# Reshaping a minibinder against the endodeoxyribonuclease RusA

The target, crossover junction endodeoxyribonuclease RusA: MIKLVIPGRPISKSNFKLHNVNGQAWMPAKGKYSKYLAYENMIAGYVNQQYQGEQIEENLITVMKLYFPNKKMGDLHNYPKSICDGLEKSGIIKNDKQLKPVMLFDFIDKENPRVEIELYPASEYAIEYNIVKK

The starting 70-residue minibinder: DEMEIDYDPEEDGRVPVAIFDLKGNLLMIVPMTPKKLKKLVAKKPKGVIVKVKASPKDNVKVRFKVRRIQ

Co-folded model of the target and the binder:
């Protein structure tokens, strides 16, 4: 199992829709798009600091623990894309399709907002879940 | 070297949503509010199957584990 820690508030990658203005497509404002690219590059940097091994080519059971400073957050299902893109950019994986499944959990940590990523080789680990009656 | 997390939909007000490819491979597990789940389904995402694992009304919790194969 590999554990990676990305400091800072989790940032979601919004769906960008090309806007049609008089029949011309354009991207959203550069500043917002640049923020998402900067976050992906930051993730890749932290991953390279924390993992110096060979590129992983097998599938990985992936747990993403998102620590927010408060309850003000976007839709959780939009957060993995930036993280997956960052992992791919780091070279730790060849393709983000190797991340199967991505399991998302969120927490509040005012003092230390961050993303924790756990990678479990699918050849060595299995997912279980149980419905537990209260 | 194991992961174990309990998720209580009643406490959180969200449901654990599982997303599969058309071959039945699990792609993602994510908690979603019923409102956001409805929006996701309405978008008719291509090439995936969306399933709900438990709801707040079921009076259950879901225990997720990742453990070493023996």
């Amino acid at each position: 199992m590999i554990k990676l820690v990305i400091p800072g508030r989790p940032i979601s990658k919004s769906n960008f829709k090309l806007h049609n203005v008089n029949g011309q497509a354009w991207m959203p404002a550069k500043g917002k798009y640049s923020k998402y690219l900067a976050y992906e590059n930051m993730i890749a940097g932290y991953v390279n600091q924390q993992y110096q091994g060979e590129q992983i080519e097998e599938n990985l059971i992936t747990v993403m623990k998102l620590y927010f400073p408060n309850k003000k957050m976007g839709d959780l299902h939009n957060y993995p894309k930036s993280i997956c893109d960052g992992l791919e950019k780091s070279g730790i994986i060849k393709n983000d399709k190797q991340l199967k499944p991505v399991m998302l959990f969120d927490f509040i940590d005012k003092e230390n907002p961050r993303v924790e990523i756990e990678l479990y080789p699918a050849s060595e680990y299995a997912i279980e879940y149980n419905i537990v009656k209260k | 070297d194991e992961m174990e997390i309990d998720y209580d939909p009643e406490e959180d007000g969200r449901v654990p949503v599982a997303i599969f490819d058309l071959k039945g491979n699990l792609l993602m597990i994510v908690p979603m509010t019923p409102k956001k789940l409805k929006k996701l389904v309405a978008k008719k995402p291509k090439g995936v199957i969306v399933k709900v694992k438990a709801s707040p009304k079921d009076n259950v919790k879901v225990r997720f584990k990742v453990r070493r194969i023996q």

The site centred on two target strands. Binder strand 3 paired with the backbone of target Val102 and Leu104, while binder strand 5 and its flanking loops ran along target Glu124 to Lys134. Binder side chains covered a hydrophobic surface that included target Met103, Phe105 and Tyr129.

All structures and binding effects here are computed predictions, and experiments might show otherwise. Each mutant was built on and compared with the working design, the best sequence up to that point.

## 1. L37A+I69K

L37A+I69K was predicted to make the binder tighter than the starting design. Binder Lys69 kept isoleucine's contacts with target Glu124, Tyr125 and Ala126 and added a hydrogen bond to the Ala122 backbone. Lysine's long stem and polar tip plausibly suited both jobs, although helical binder position 37, without lasting target contact either way, may have contributed indirectly. Both mutations were kept.

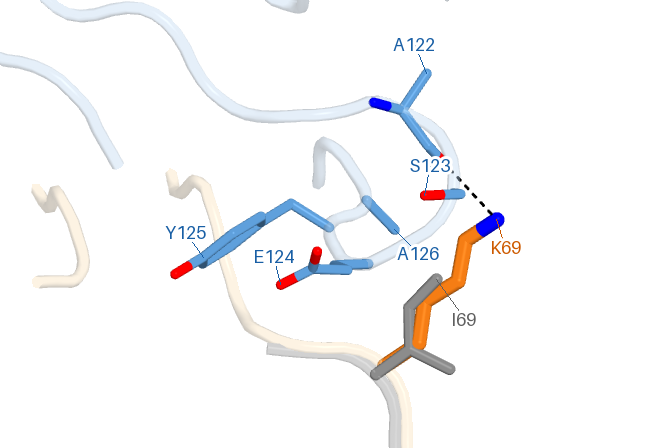
I69K beside target Ala122, Glu124 and Tyr125, with the old side chain gray, the new one orange and target residues blue. In every panel, a dashed line is a polar contact in that particular model; the text follows the consensus of the predictions, so the two can differ.

## 2. R63Y+F64I

The binder received R63Y+F64I, and predicted binding declined sharply. In strand 5, binder Phe64 had touched target Met103, Phe105 and Tyr129; isoleucine reached Met103 and Ile127, losing both aromatic partners, a plausible cost. Binder Lys53 also lost target Tyr129, while binder Tyr63 preserved the backbone bond to target Asn130. The pair was discarded.

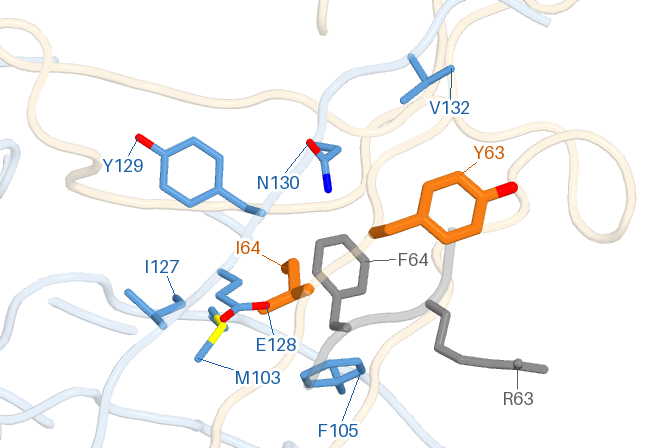
R63Y+F64I with target Met103, Phe105, Ile127, Tyr129 and Asn130.

## 3. L26Y+V30L

The L26Y+V30L mutant was expected to bind less avidly than the working design and was dropped. Binder Val30 had rested against target Leu76, His77 and Leu104. Leucine lost Leu76, and its binder neighbours Pro31 and Met32 shed contacts, suggesting that compact valine seated strand 3 better. Binder position 26 still met target Pro101.

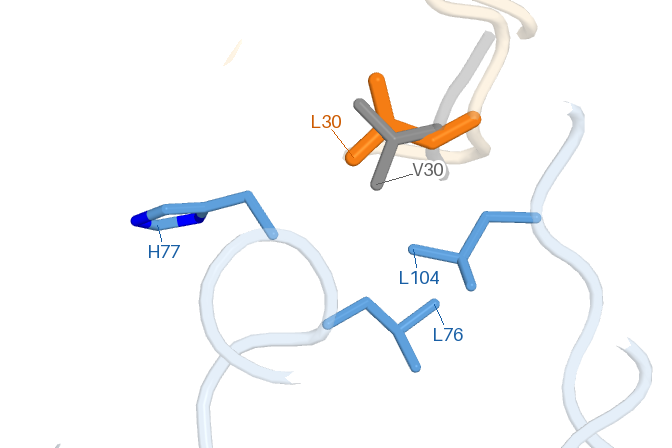
V30L with target Leu76, His77 and Leu104.

## 4. D8S+N59R

The D8S+N59R variant was modelled to bind about as well and was not adopted. Binder Ser8 replaced a salt bridge to target Lys134 with a hydrogen bond, and binder Arg59 added packing against that lysine. Binder Ile29 lost its backbone bonds to the target, but new packing elsewhere may have compensated.

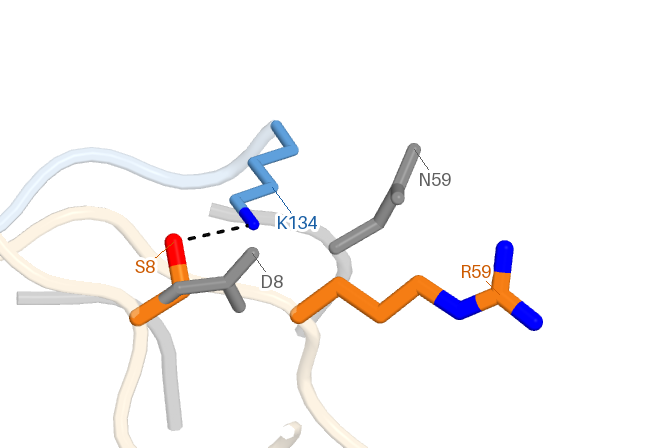
D8S+N59R with target Lys134.

## 5. M32S+V66F

For M32S+V66F, the computed verdict was a large loss. Binder Ser32 gave up methionine's contact with target His77. Binder Phe66 reached further across the target, to Val63, Met103 and Ile127, but left Tyr125, while binder Phe64 lost target Phe105. The larger ring may have crowded its neighbour. Neither mutation was kept.

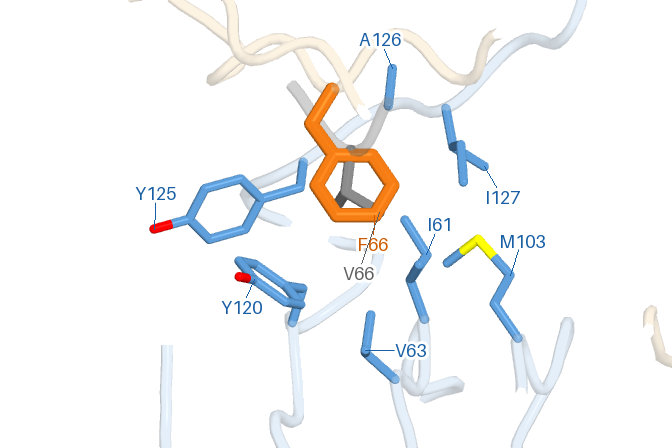
V66F with target Ile61, Val63, Met103, Tyr120 and Tyr125.

## 6. E10W+L27F

Following E10W+L27F, the complex showed greatly impaired predicted binding. Binder Trp10 lay against target Lys134 but could not replace glutamate's salt bridge. Binder Phe27 retained the backbone bond to target Val102, yet binder residues 29 to 31 lost packing on target Met103 and Leu104, hinting at a disturbed strand 3. The working design stood.

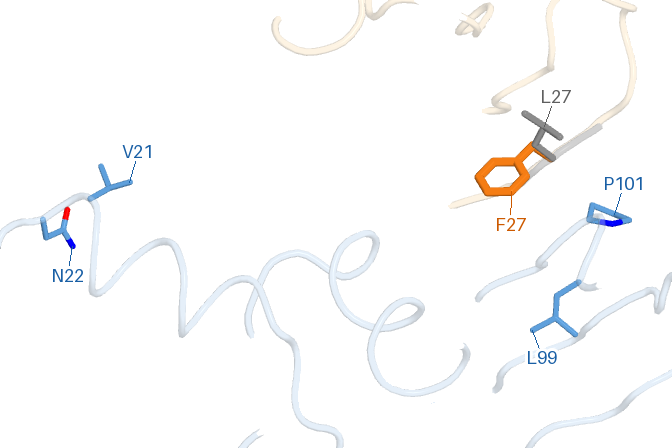
L27F with target Val21, Asn22, Leu99 and Pro101.

## 7. M28Q+V60R

M28Q+V60R was predicted to make the binder looser and was set aside. Binder Gln28 kept target Val102 but lost Pro80; binder Arg60 kept target Ile131 but lost Val132. Both mutations replaced a hydrophobic strand residue with a polar or charged one, and either loss of packing could have mattered.

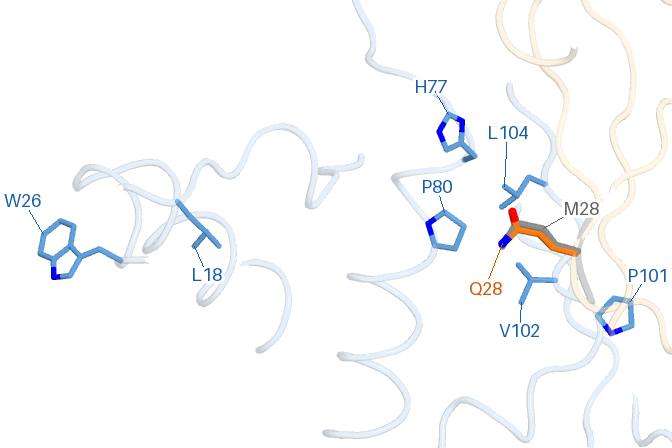
M28Q with target Pro80, Val102 and Leu104.

## 8. R14W+L27F

The change R14W+L27F brought a decline in computed binding. Binder Arg14 had formed a salt bridge with target Asp106, whereas tryptophan found no lasting partner. Binder Phe27 again kept its backbone bond, and binder Glu10 lost its bridge to target Lys134. Lost charge pairing may have contributed, and the mutant was dropped.

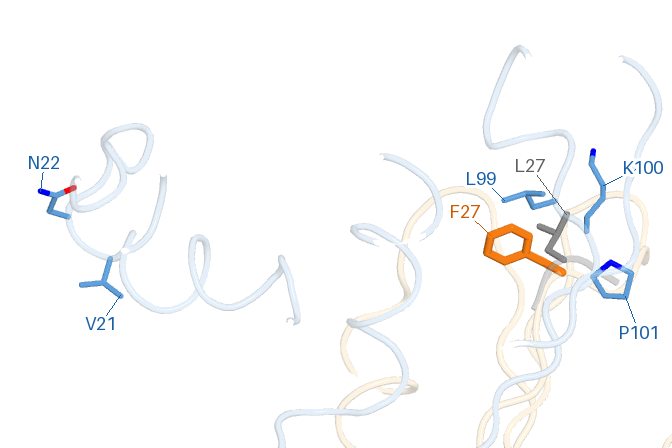
L27F with target Val21, Asn22, Leu99, Lys100 and Pro101.

## 9. D1W+R63G

The D1W+R63G mutant was expected to bind far less avidly and was rejected. Binder Trp1 lost aspartate's hydrogen bond to target Tyr125, and binder Val66 left target Ile61. Binder Gly63 still bonded to the backbone of target Asn130, but glycine's flexibility may have destabilized strand 5.

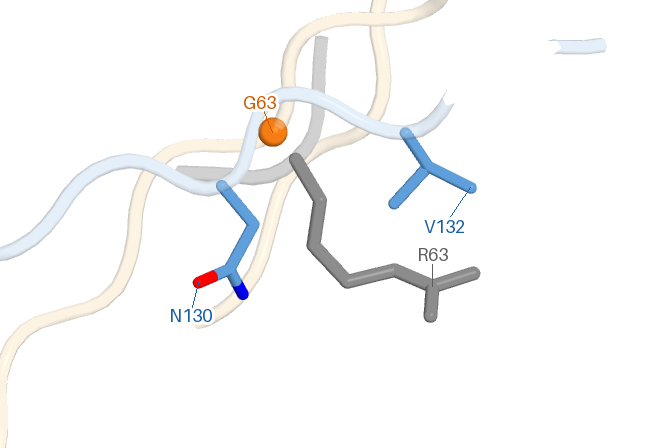
R63G with target Asn130 and Val132.

## 10. L26Q+I29F

The L26Q+I29F variant was modelled to bind better and became the working design. Binder Phe29 preserved the backbone bonds to target Val102 and Leu104 and the packing on Met103, and also reached Phe105. That meeting of aromatic rings offered the likelier explanation, since binder Gln26 simply touched target Pro101 as leucine had.

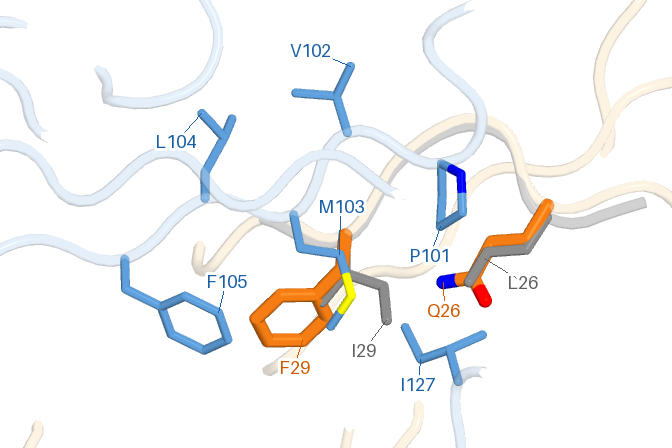
L26Q+I29F with target Pro101, Met103 and Phe105.

## 11. Q26L+M28Q

For Q26L+M28Q, the predicted verdict was neutral. Binder Leu26 touched target Tyr129 as well as Pro101, and binder Gln28 leaned on target Leu104 as methionine had in this background. Both changes may have been mild, or their effects may have cancelled. Neither was carried forward.

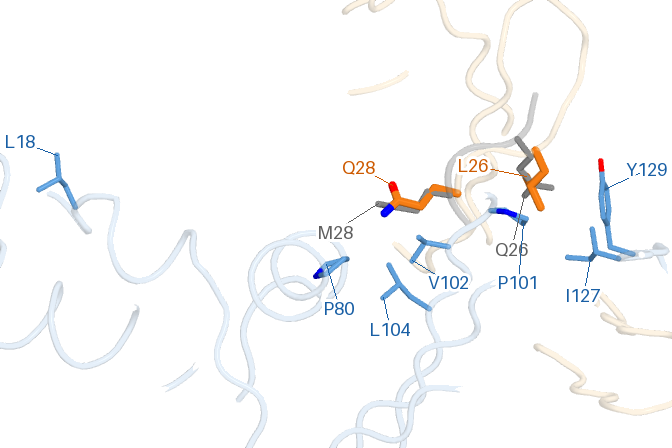
Q26L+M28Q with target Pro101, Leu104 and Tyr129.

## 12. F29V+N59G

Following F29V+N59G, modelled binding was severely impaired. Both binder positions retained their backbone bonds, but the small Val29 no longer reached target Phe105. Gly59 may also have loosened the binder loop entering strand 5, so the lost ring could not take all the blame. The pair was discarded.

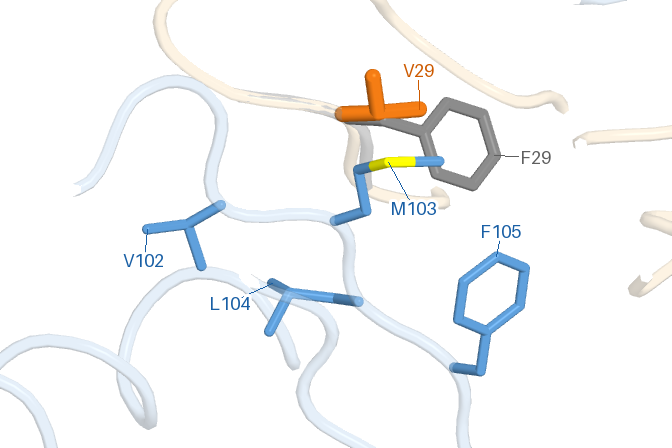
F29V with target Val102, Met103, Leu104 and Phe105.

## 13. Q26L+K53L

Q26L+K53L was predicted to tighten binding, and both mutations were kept. Binder Leu53 gave up lysine's hydrogen bond to target Tyr129 but still packed there, now joined by binder Phe20. Binder Leu26 covered target Met103 in addition to Pro101. More hydrophobic loops plausibly suited this surface, even though binder Arg67 lost its salt bridge to target Glu128.

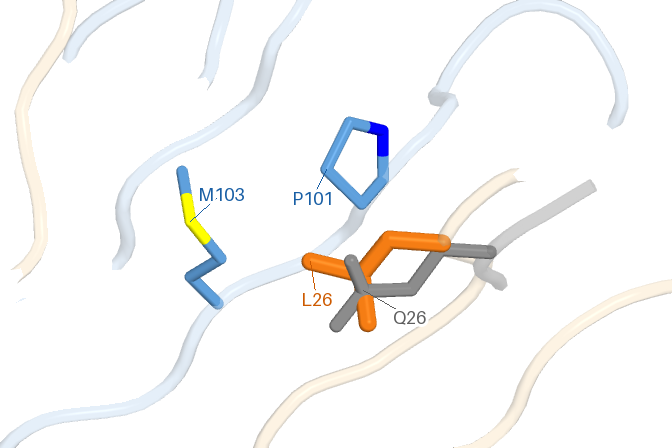
Q26L with target Pro101 and Met103.

## 14. M28Q+F29I

The binder received M28Q+F29I, and the computed outcome was a decline. Binder Ile29 lost target Phe105, as valine had, again suggesting that the ring's reach mattered. Binder Gln28 left target Leu104 and only grazed Pro80, Pro101 and Val102. The working design was unchanged.

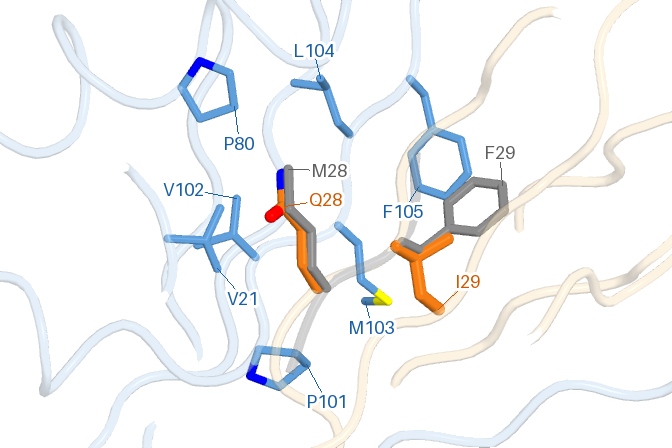
M28Q+F29I with target Pro80, Met103, Leu104 and Phe105.

## 15. K36F+V60L

The K36F+V60L mutant was expected to bind much as the working design did and was not retained. In the binder helix, Phe36 exchanged a salt bridge to target Asp75 for packing on target Phe16 and His77. Binder Leu60 kept target Ile131 and swapped Val132 for Lys133. These trades apparently balanced.

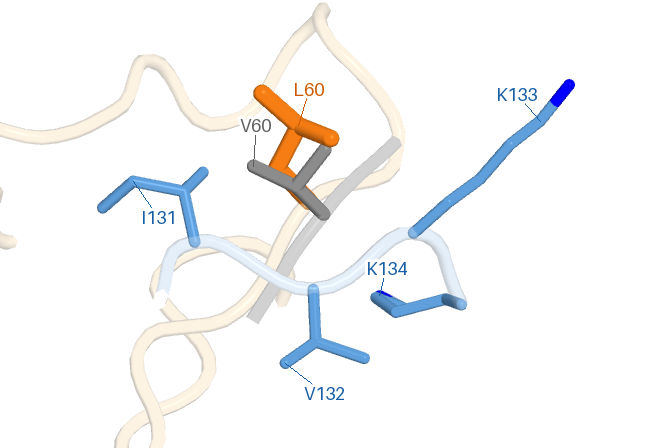
V60L with target Ile131, Val132 and Lys133.

## 16. M28Y+V60Q

The M28Y+V60Q variant was predicted to bind about as well and was not adopted. Binder Tyr28 spread from target Leu104 onto Pro80 and Val102, while binder Gln60 held target Ile131 but lost Val132. Broader packing on one strand may have offset thinner packing on the other.

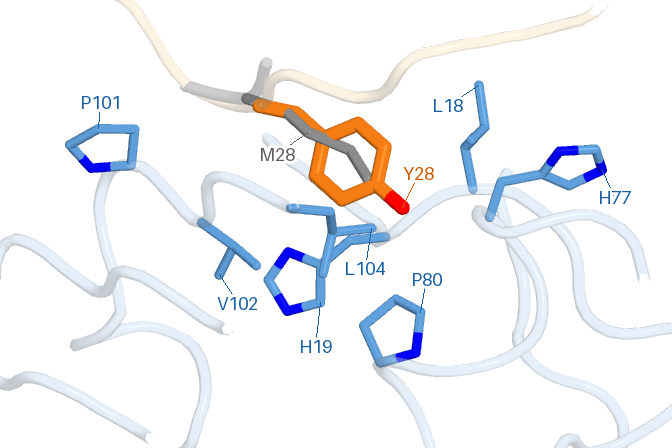
M28Y with target Pro80, Val102 and Leu104.

## What RusA wants from a binder

The best design was mutant 13, which carried I29F+L37A+K53L+I69K relative to the start and was predicted to bind far better than it.

Its sequence: DEMEIDYDPEEDGRVPVAIFDLKGNLLMFVPMTPKKAKKLVAKKPKGVIVKVLASPKDNVKVRFKVRRKQ

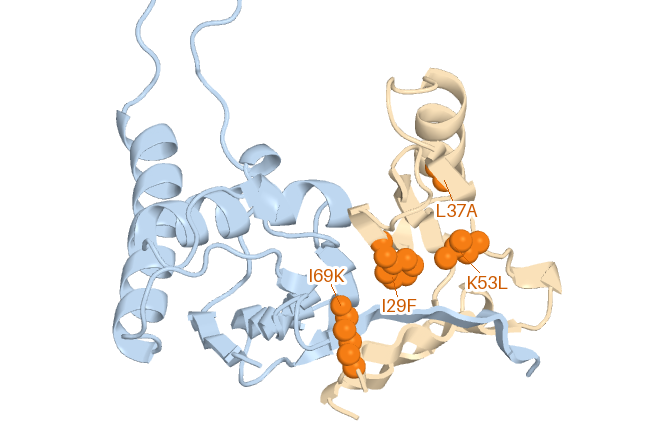
The final complex, with the target pale blue, the binder pale orange and side chains that differ from the start as orange spheres.

The predictions favored two binder strands paired with the target backbone, with hydrophobic cover over target Met103, Phe105 and Tyr129. On the binder, that meant aromatic rings at 29 and 64, leucines at loop positions 26 and 53, and compact valines at 30 and 66. Around this core, they favored binder Lys69 reaching the backbone of target Ala122, and binder Glu10 and Arg14 pairing with target Lys134 and Asp106, respectively. Binder positions 28, 36 and 60 accepted some substitutions without a net gain.

The predictions disfavored mutants with smaller aliphatic residues at binder positions 29 or 64, extra bulk at 27, 30 or 66, glycine at 59 or 63, or tryptophan in place of charged contacts. Both replacements of binder Arg63, and serine at 32, accompanied large predicted losses. Because mutations always came in pairs, each preference for a single position remains an inference.